Client: I have a nanobody designed against an oxidoreductase-like protein from Lasiosphaeriaceae.

The target, possibly one domain of that protein: MGLLGFFGQSEADKRATEIRTGTVAPKRAERQRCWEARDGFFACLDAHEIIDPVKDEKAAGRACAKENVKFEQDCAREWVTYFKKWRVQDIRKRARLEALQAQGATKMDVNSDFAARR

The starting design: QVQLVESGGGLVQPRGSLRLSCAASGFTSRISLVSWYRQAPGKEREMVSTIFIDFDETNYSDSVKGRFTISRDNAKNTVYLHMNSLKPEDTAVYYCNALYGPSSPWGQGTQVTVSS

The predicted pose of the binder on its target:
């Protein structure tokens, strides 16, 4: 067994840091953990009726801190920023489509972002 | 196959400017974001700038804020990094990276050298 780093950083902690900072390309399993952590955070936000966790940071922090920490640990920082913005846009898009359907109008498919719905 | 190809690197004098290009090909759906990273000799790769395609929003590291600008041309499927006021510490291989569905492709890199 080799020596750990001066500050006691494990191999798992090093890898988590590399993933979070975007220093390495995540493997398939690491991406899957990111997606699962994202979905866990978003489910918590849904349960607390929080749409935008950036604008409502205090409410999200009080209700969903643990889920957000895991999300931010398992995903690259730029991806976390993207998914938080994507959530707001996705919710607004769904609300617009429901309103148009109630008026008898039909919109064609919207362009998917990176994952149309999993 | 999906590919990102960087270009526009070269040798430049201090306080000079360069424009890097990240050309995307083989993509069948929208790219979610494109980021520029750089790696200087003996250092770890670090984020430089990101453009969030769907939101037309940008992010910059503190070390380049005010000097670098990221932009895109949708017609050419290309993201640019406009680098101004270049310093010797900006010397690095510059890589672009994308978030694209379940994947995160990288380019091969382009060398930027700022002479002292």
């Amino acid at each position: 067994m080799g020596l750990l780093g001066f500050f006691g950083q494990s191999e798992a902690d090093k890898r988590a840091t590399e993933i979070r900072t975007g220093t390495v390309a995540p493997k398939r399993a690491e991406r899957q953990r990111c997606w699962e952590a994202r979905d866990g955070f978003f489910a918590c936000l849904d349960a607390h009726e929080i749409i935008d966790p950036v604008k409502d940071e205090k409410a999200a922090g009080r209700a969903c801190a643990k889920e957000n920490v895991k999300f931010e640990q398992d995903c690259a920082r730029e991806w976390v920023t993207y998914f938080k913005k994507w959530r707001v846009q996705d919710i607004r898009k769904r609300a617009r489509l429901e309103a148009l359907q109630a008026q008898g109008a039909t919109k064609m498919d919207v362009n998917s972002d990176f994952a149309a719905r999993r | 196959q999906v590919q990102l190809v960087e270009s526009g690197g070269g040798l430049v004098q201090p306080r000079g400017s360069l424009r890097l290009s990240c050309a995307a090909s083989g993509f069948t759906s929208r790219i979610s974001l494109v980021s520029w990273y750089r790696q200087a000799p003996g250092k770890e790769r670090e984020m430089v700038s990101t453009i969030f395609i769907d939101f037309d929003e940008t992010n910059y590291s503190d070390s380049v804020k005010g000097r670098f600008t990221i932009s895109r041309d949708n017609a050419k499927n290309t993201v640019y990094l406009h680098m101004n006021s270049l310093k010797p510490e900006d010397t690095a291989v510059y890589y672009c990276n994308a978030l694209y569905g379940p994947s995160s492709p990288w380019g091969q890199g382009t060398q930027v050298t700022v002479s002292s």

How does it sit?

Consultant: The structures and binding effects I describe are all computed, not measured. Numbering runs sequentially along each chain, not by an antibody scheme.

The binder's CDR1 and CDR2 loops gather around the target's helical Tyr82. Binder Ser32 and Asp54 hydrogen-bond to it, while Leu33, Phe52 and Phe55 lie against it. Nearby, binder Thr50 hydrogen-bonds to target Glu78, and binder Glu57 forms a salt bridge with target Lys85. In CDR3, Leu99 rests on target Trp79, and the Pro102 backbone hydrogen-bonds to target Arg31. The framework meets a target loop running from Gly22 to Ala25.

Client: I'm thinking about F52M with S103D. Binder Phe52 touches target Thr81 and Tyr82, while Ser103 grazes target Arg31. Worth it?

Consultant: Probably, yes. A gain in binding is predicted. Met52 keeps both contacts, and Asp103 forms a salt bridge with target Arg28. The binder shifts, losing Thr50's hydrogen bond but gaining a backbone one between its Arg45 and target Ala25. The charge pair and the more flexible methionine may both help, though I can't separate their effects. Both mutations carry forward in the best design so far.

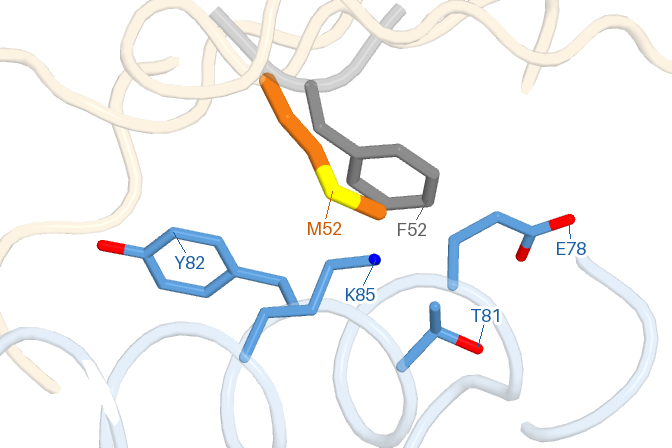
F52M near target Thr81 and Tyr82, with the old side chain gray, the new one orange and target residues blue. These views use one predicted model apiece and draw its polar contacts as dashes; the text follows the consensus of the predictions, so the two can differ.

Client: Would L33P with S35G hurt how that design sticks? Binder Leu33 now touches target Trp79 and Tyr82; Ser35 has no stable contact.

Consultant: Yes, it's predicted to hurt. Pro33 reaches only Tyr82, and binder Ser32 loses its hold on that ring. Proline may distort the loop, and glycine may loosen its support.

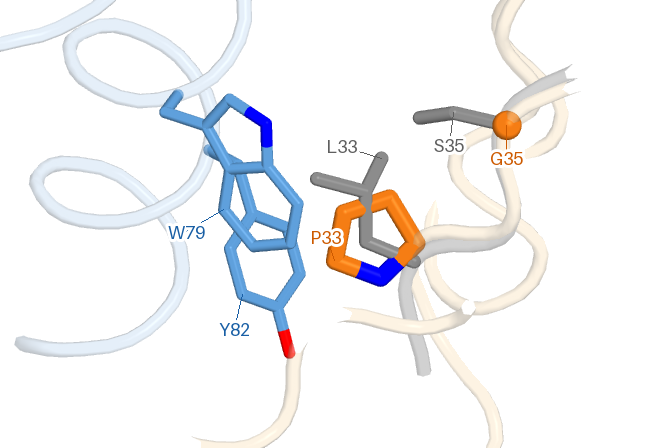
L33P and S35G, with target Trp79 and Tyr82.

Client: Say we engineer in L99K, replacing the leucine against target Trp35, Trp79 and Phe83. Gain, loss, or no real change?

Consultant: A large predicted loss. The mutant has no reliably modelled position on the target, so I can't describe new contacts. Those aromatic rings make a greasy patch that suits leucine, and burying lysine's charge there is probably costly.

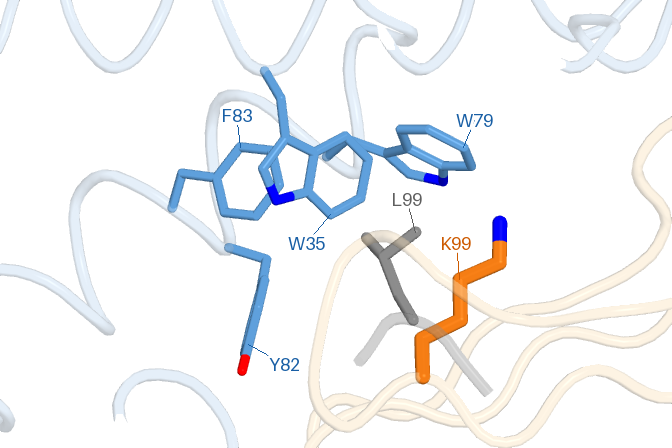
L99K laid onto the earlier pose, with target Trp35, Trp79, Tyr82 and Phe83.

Client: Could S32T with N59M boost binding? Binder Ser32 hydrogen-bonds to target Tyr82, and Asn59 touches target Glu78.

Consultant: No, predicted binding drops sharply. Thr32 still touches Tyr82 but loses the hydrogen bond, while Met59 reaches target Glu78 and Thr81. The binder moves, and its Pro102 lets go of target Arg31 and Gln32. Threonine's extra methyl may upset a close fit, but either mutation could be responsible.

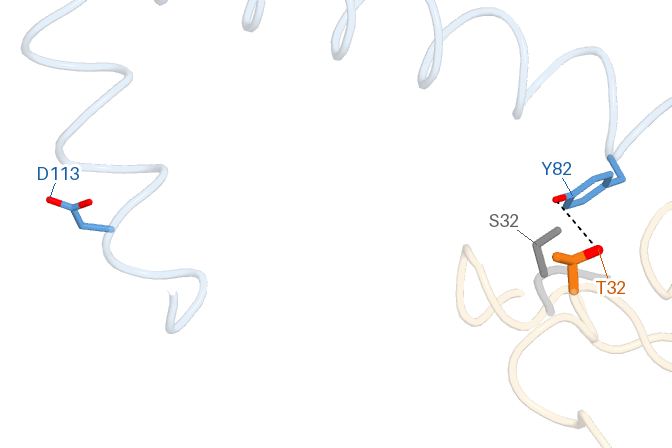
S32T, with target Tyr82 and Asp113.

Client: I'm considering I31V, where the binder's isoleucine makes no lasting target contact. Worth it?

Consultant: Not for binding; no change is expected. Valine makes no lasting contact either, so trimming a carbon probably goes unnoticed by the target. Ile31 stays.

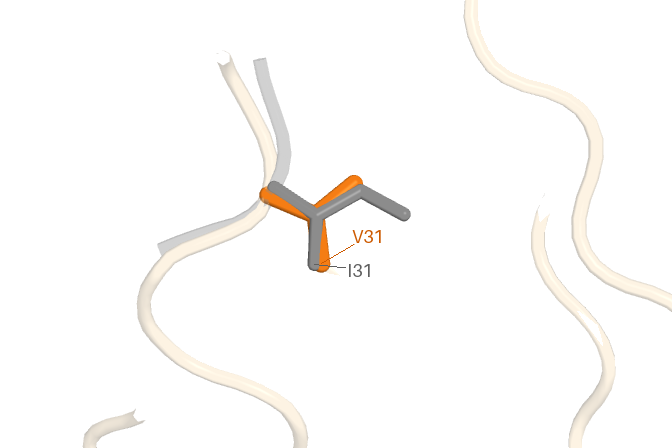
I31V, with no target residue close enough to draw.

Client: Binder Asp54 now leans on target Gln89. Would D54N hurt?

Consultant: No, the prediction shows no real effect. Asn54 hydrogen-bonds to Gln89, but that may merely replace a bond to water. The design keeps Asp54.

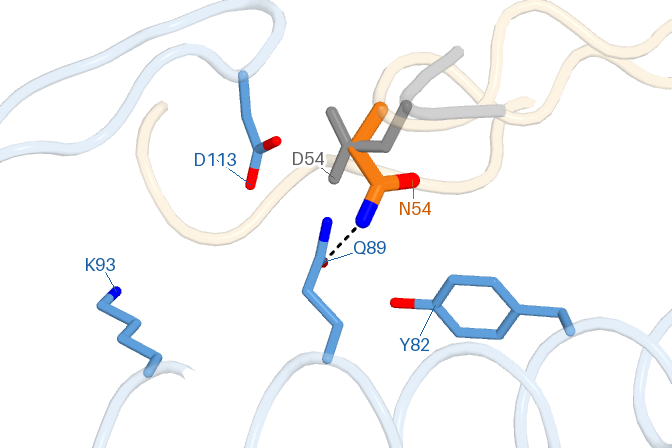
D54N, with target Tyr82, Gln89 and Lys93.

Client: Say we introduce S29F, at a CDR1 serine with no regular partner on the target. Gain, loss, or no real change?

Consultant: A predicted gain. Phe29 has no regular partner either, so the contacts don't explain it. The ring might help CDR1 hold its shape, but that is conjecture. S29F joins F52M and S103D in the best design so far.

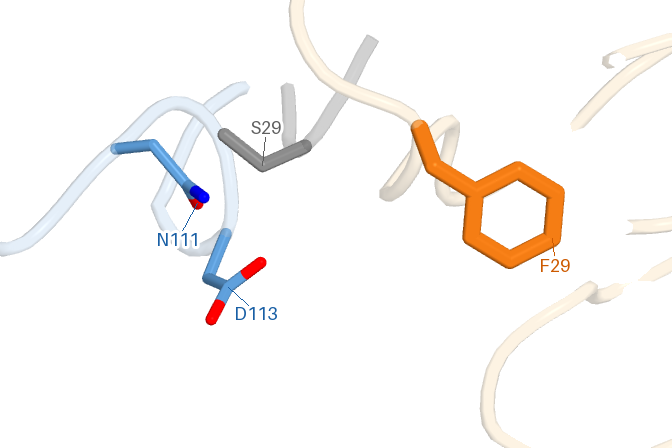
S29F, with target Asn111 and Asp113.

Client: Could P102G strengthen binding? Binder Pro102 sits against target Arg31, Gln32 and Trp35, with its backbone hydrogen-bonded to that arginine.

Consultant: No, it's expected to reduce binding. Gly102 holds none of those contacts, and the binder shifts. Its Leu99 loses target Trp35, and its Asp103 loses the salt bridge. Proline probably supplies both a contact surface and a stiffness that positions its neighbors.

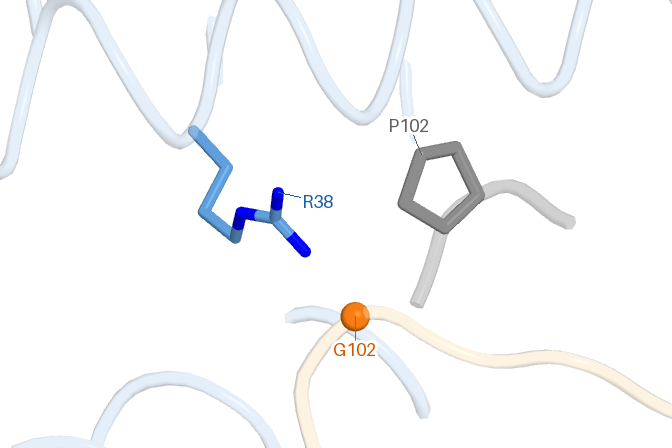
P102G, with the old binder laid onto the new pose and target Arg38 drawn.

Client: How about T50Y with N59Q? Both original binder residues touch target Glu78. Worth making?

Consultant: Probably not; binding is predicted to fall. Tyr50 still touches Glu78, but Gln59 disengages. Binder Tyr37 gains a hydrogen bond to Glu78 while leaving target Ala25, and binder Glu44 loses a salt bridge with target Arg15. The larger side chains may disturb how the framework sits.

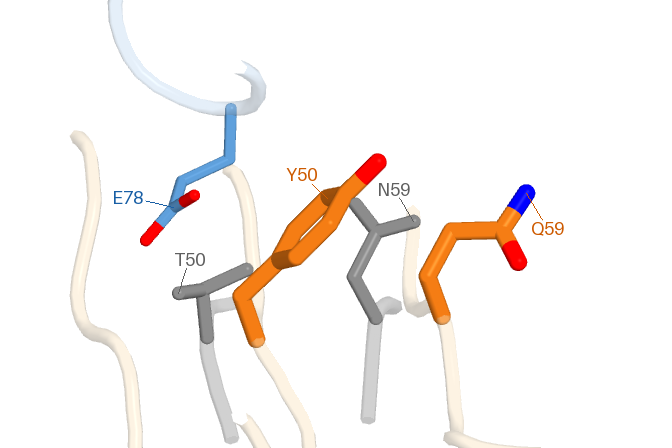
T50Y and N59Q, with target Glu78.

Client: Would L33F with M52F hurt? Binder Leu33 contacts target Trp79 and Tyr82, and Met52 contacts target Thr81 and Tyr82.

Consultant: Yes, it's predicted to hurt a lot. Phe33 keeps leucine's partners, while Phe52 touches target Glu78 and Tyr82. The pose changes, and binder Leu99 loses target Phe83. Two rigid rings around Tyr82 may crowd the interface, though this mutant can't apportion the blame.

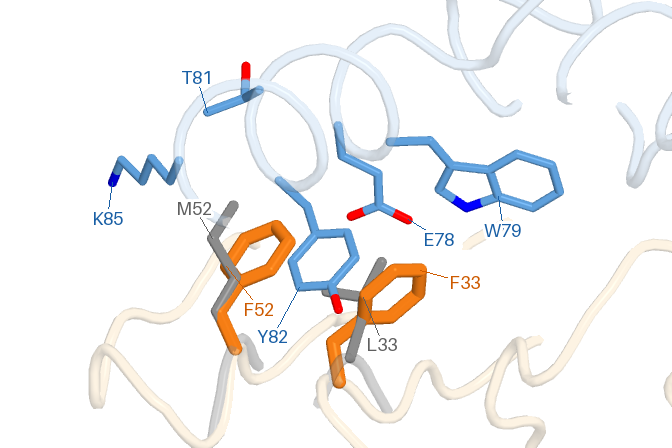
M52F and L33F, with target Glu78, Trp79, Thr81 and Tyr82.

Client: Suppose we make R30Y and G101A. Binder Arg30 lies near the similarly charged target Lys93, and Gly101 just brushes target Trp35. Gain, loss, or neither?

Consultant: No real change is predicted. Tyr30 skims target Ser112 and Asp113, and Ala101 still only brushes Trp35. Any relief from charge repulsion may be offset, since binder Asp103 loses its salt bridge. Neither mutation is kept.

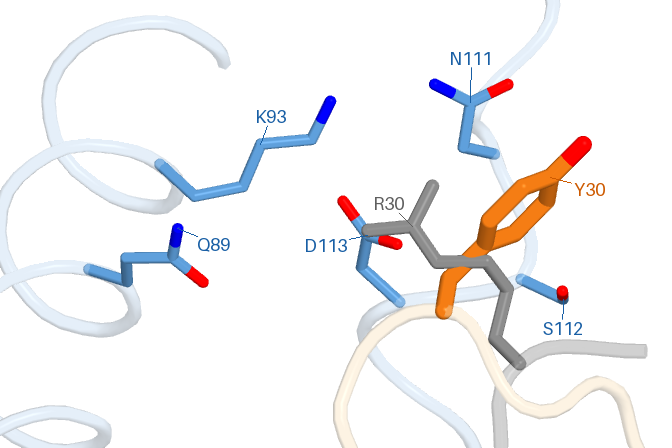
R30Y, with target Lys93, Ser112 and Asp113.

Client: Could P102A with D103W boost binding? Binder Pro102 meets target Arg31, Gln32 and Trp35, and Asp103 pairs with target Arg28.

Consultant: No, weaker binding is predicted. Neither new residue keeps a firm contact, and the binder moves so that its Ile31 meets target Trp86 and Gln89. Alanine lacks proline's constraint and tryptophan lacks aspartate's charge, which plausibly releases this stretch of CDR3.

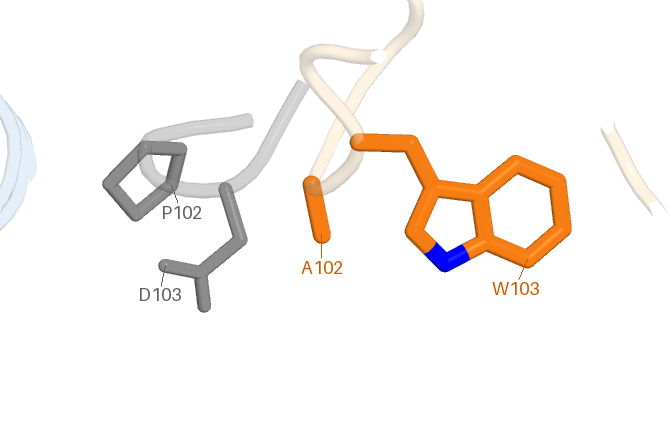
P102A and D103W, with the old binder laid onto the new pose.

Client: I'm weighing R30S with M52F, replacing the arginine near target Lys93 and the methionine on target Thr81 and Tyr82. Worth it?

Consultant: Probably not; binding is predicted to fall steeply. Ser30 finds no stable partner, and Phe52 touches target Glu78 and Thr81 but not Tyr82. Both mutants restoring Phe52 fare much worse, suggesting that methionine fits this pose better. Each carries a second mutation, though, so that remains an inference.

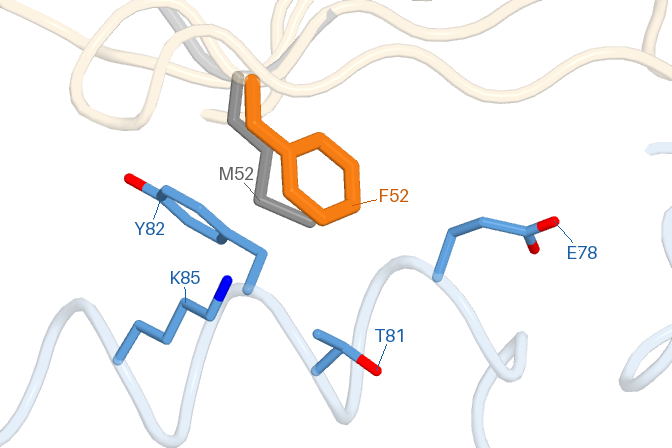
M52F, with target Glu78, Thr81, Tyr82 and Lys85.

Client: Would R30Y with P102V weaken the hold? Again, binder Arg30 is near target Lys93, and Pro102 lies against target Arg31, Gln32 and Trp35.

Consultant: Yes, a large loss is predicted. Tyr30 has no lasting contact, and Val102 only grazes Trp35, without the backbone hydrogen bond. Since R30Y is tolerated alongside G101A, losing proline is the likelier cause.

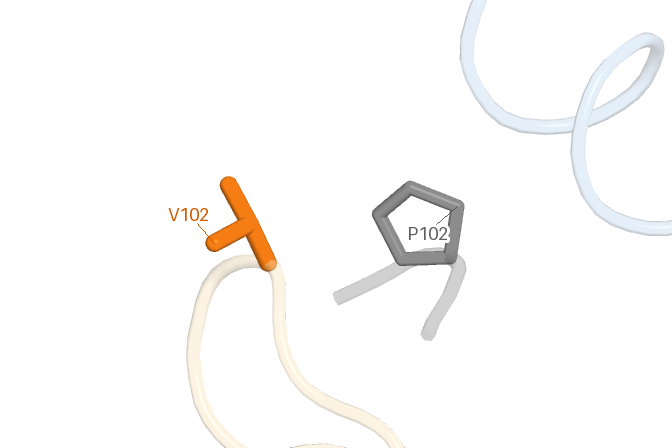
P102V, with the old binder laid onto the new pose.

Client: Say we combine L33F and G101L. Binder Leu33 rests on target Trp79 and Tyr82, and Gly101 skims target Trp35. Gain, loss, or no real change?

Consultant: A predicted loss. Phe33 adds target Glu78 to its contacts, and Leu101 lightly touches target Arg31 and Trp35. Binder Asn97 gains a hydrogen bond to that arginine, but Leu99 loses Trp35. Both mutants containing L33F cost Leu99 an aromatic partner, so added bulk may unseat it.

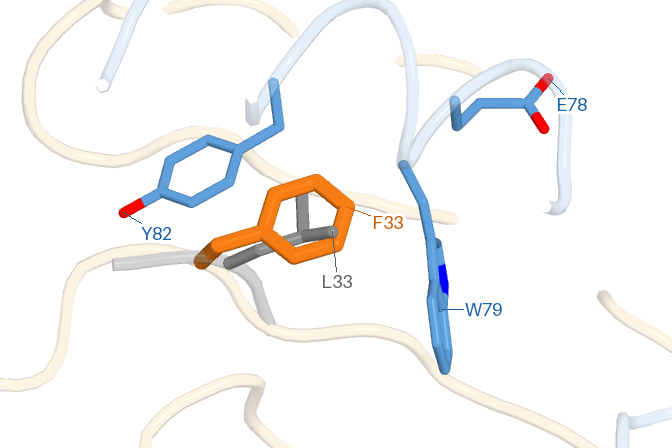
L33F, with target Glu78, Trp79 and Tyr82.

Client: Could P102D alone improve binding, with aspartate replacing the proline on target Arg31, Gln32 and Trp35?

Consultant: No, it's expected to reduce binding. Asp102 keeps the backbone bond to Arg31 and adds a hydrogen bond to Trp35, but proline's snug fit is gone. The binder shifts, and its Asp103 parts from target Arg28. Polar bonds apparently can't substitute for the ring's shape.

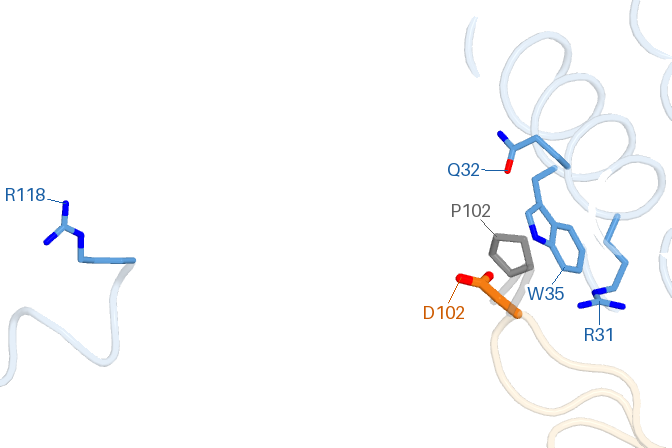
P102D, with target Arg31, Gln32 and Trp35.

Client: I'm thinking about L99R, at the leucine touching target Trp35, Trp79 and Phe83. Worth it?

Consultant: Probably not; binding is predicted to fall a long way. The pose changes, and Arg99 makes no sustained contact. Arginine can stack on aromatic rings, but as with lysine, this patch seems to reject a long, charged side chain.

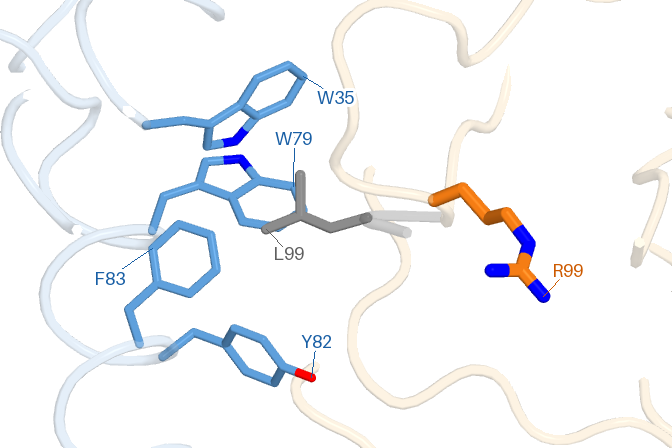
L99R, with target Trp35, Trp79, Tyr82 and Phe83.

Client: Which design comes out best?

Consultant: The one carrying S29F, F52M and S103D. It is predicted to bind far better than the start, with moderate confidence in the modelled interface.

Its sequence: QVQLVESGGGLVQPRGSLRLSCAASGFTFRISLVSWYRQAPGKEREMVSTIMIDFDETNYSDSVKGRFTISRDNAKNTVYLHMNSLKPEDTAVYYCNALYGPDSPWGQGTQVTVSS

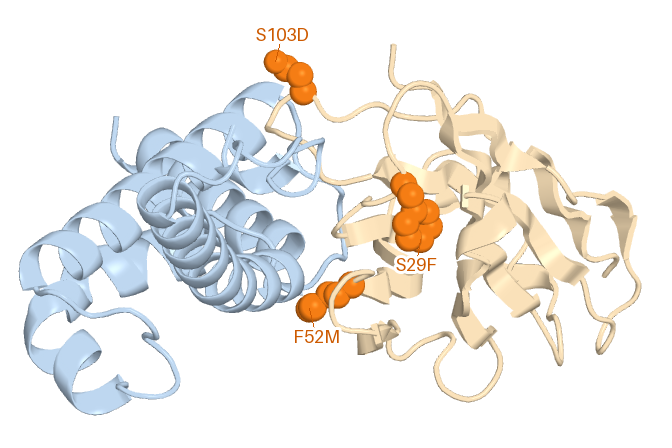
The final complex, with the target pale blue, the binder pale orange and side chains that differ from the start as orange spheres.

Client: So what does this target want from a binder?

Consultant: The predictions favor a CDR3 with hydrophobic Leu99 against target Trp35, Trp79 and Phe83, and rigid Pro102 against target Arg31, Gln32 and Trp35. Single mutations support both. Acidic Asp103 opposite target Arg28 also looks useful, though it is never changed alone.

Around target Tyr82, they favor nonaromatic, hydrophobic side chains, the binder's Leu33 and Met52, on evidence from paired mutations. Binder Phe29 is favored too, without an evident contact. The best design also pairs its Glu57 with target Lys85 and its Glu44 with target Arg15, while its framework backbone hydrogen-bonds to target Gly22 and Ala25.

In the binder, the predictions argue against positive charge at 99, replacing Pro102 and, less certainly, proline at 33 or extra bulk at 32, 33, 50, 52 and 59. They favor preserving the existing fit over adding a hydrogen bond at its expense.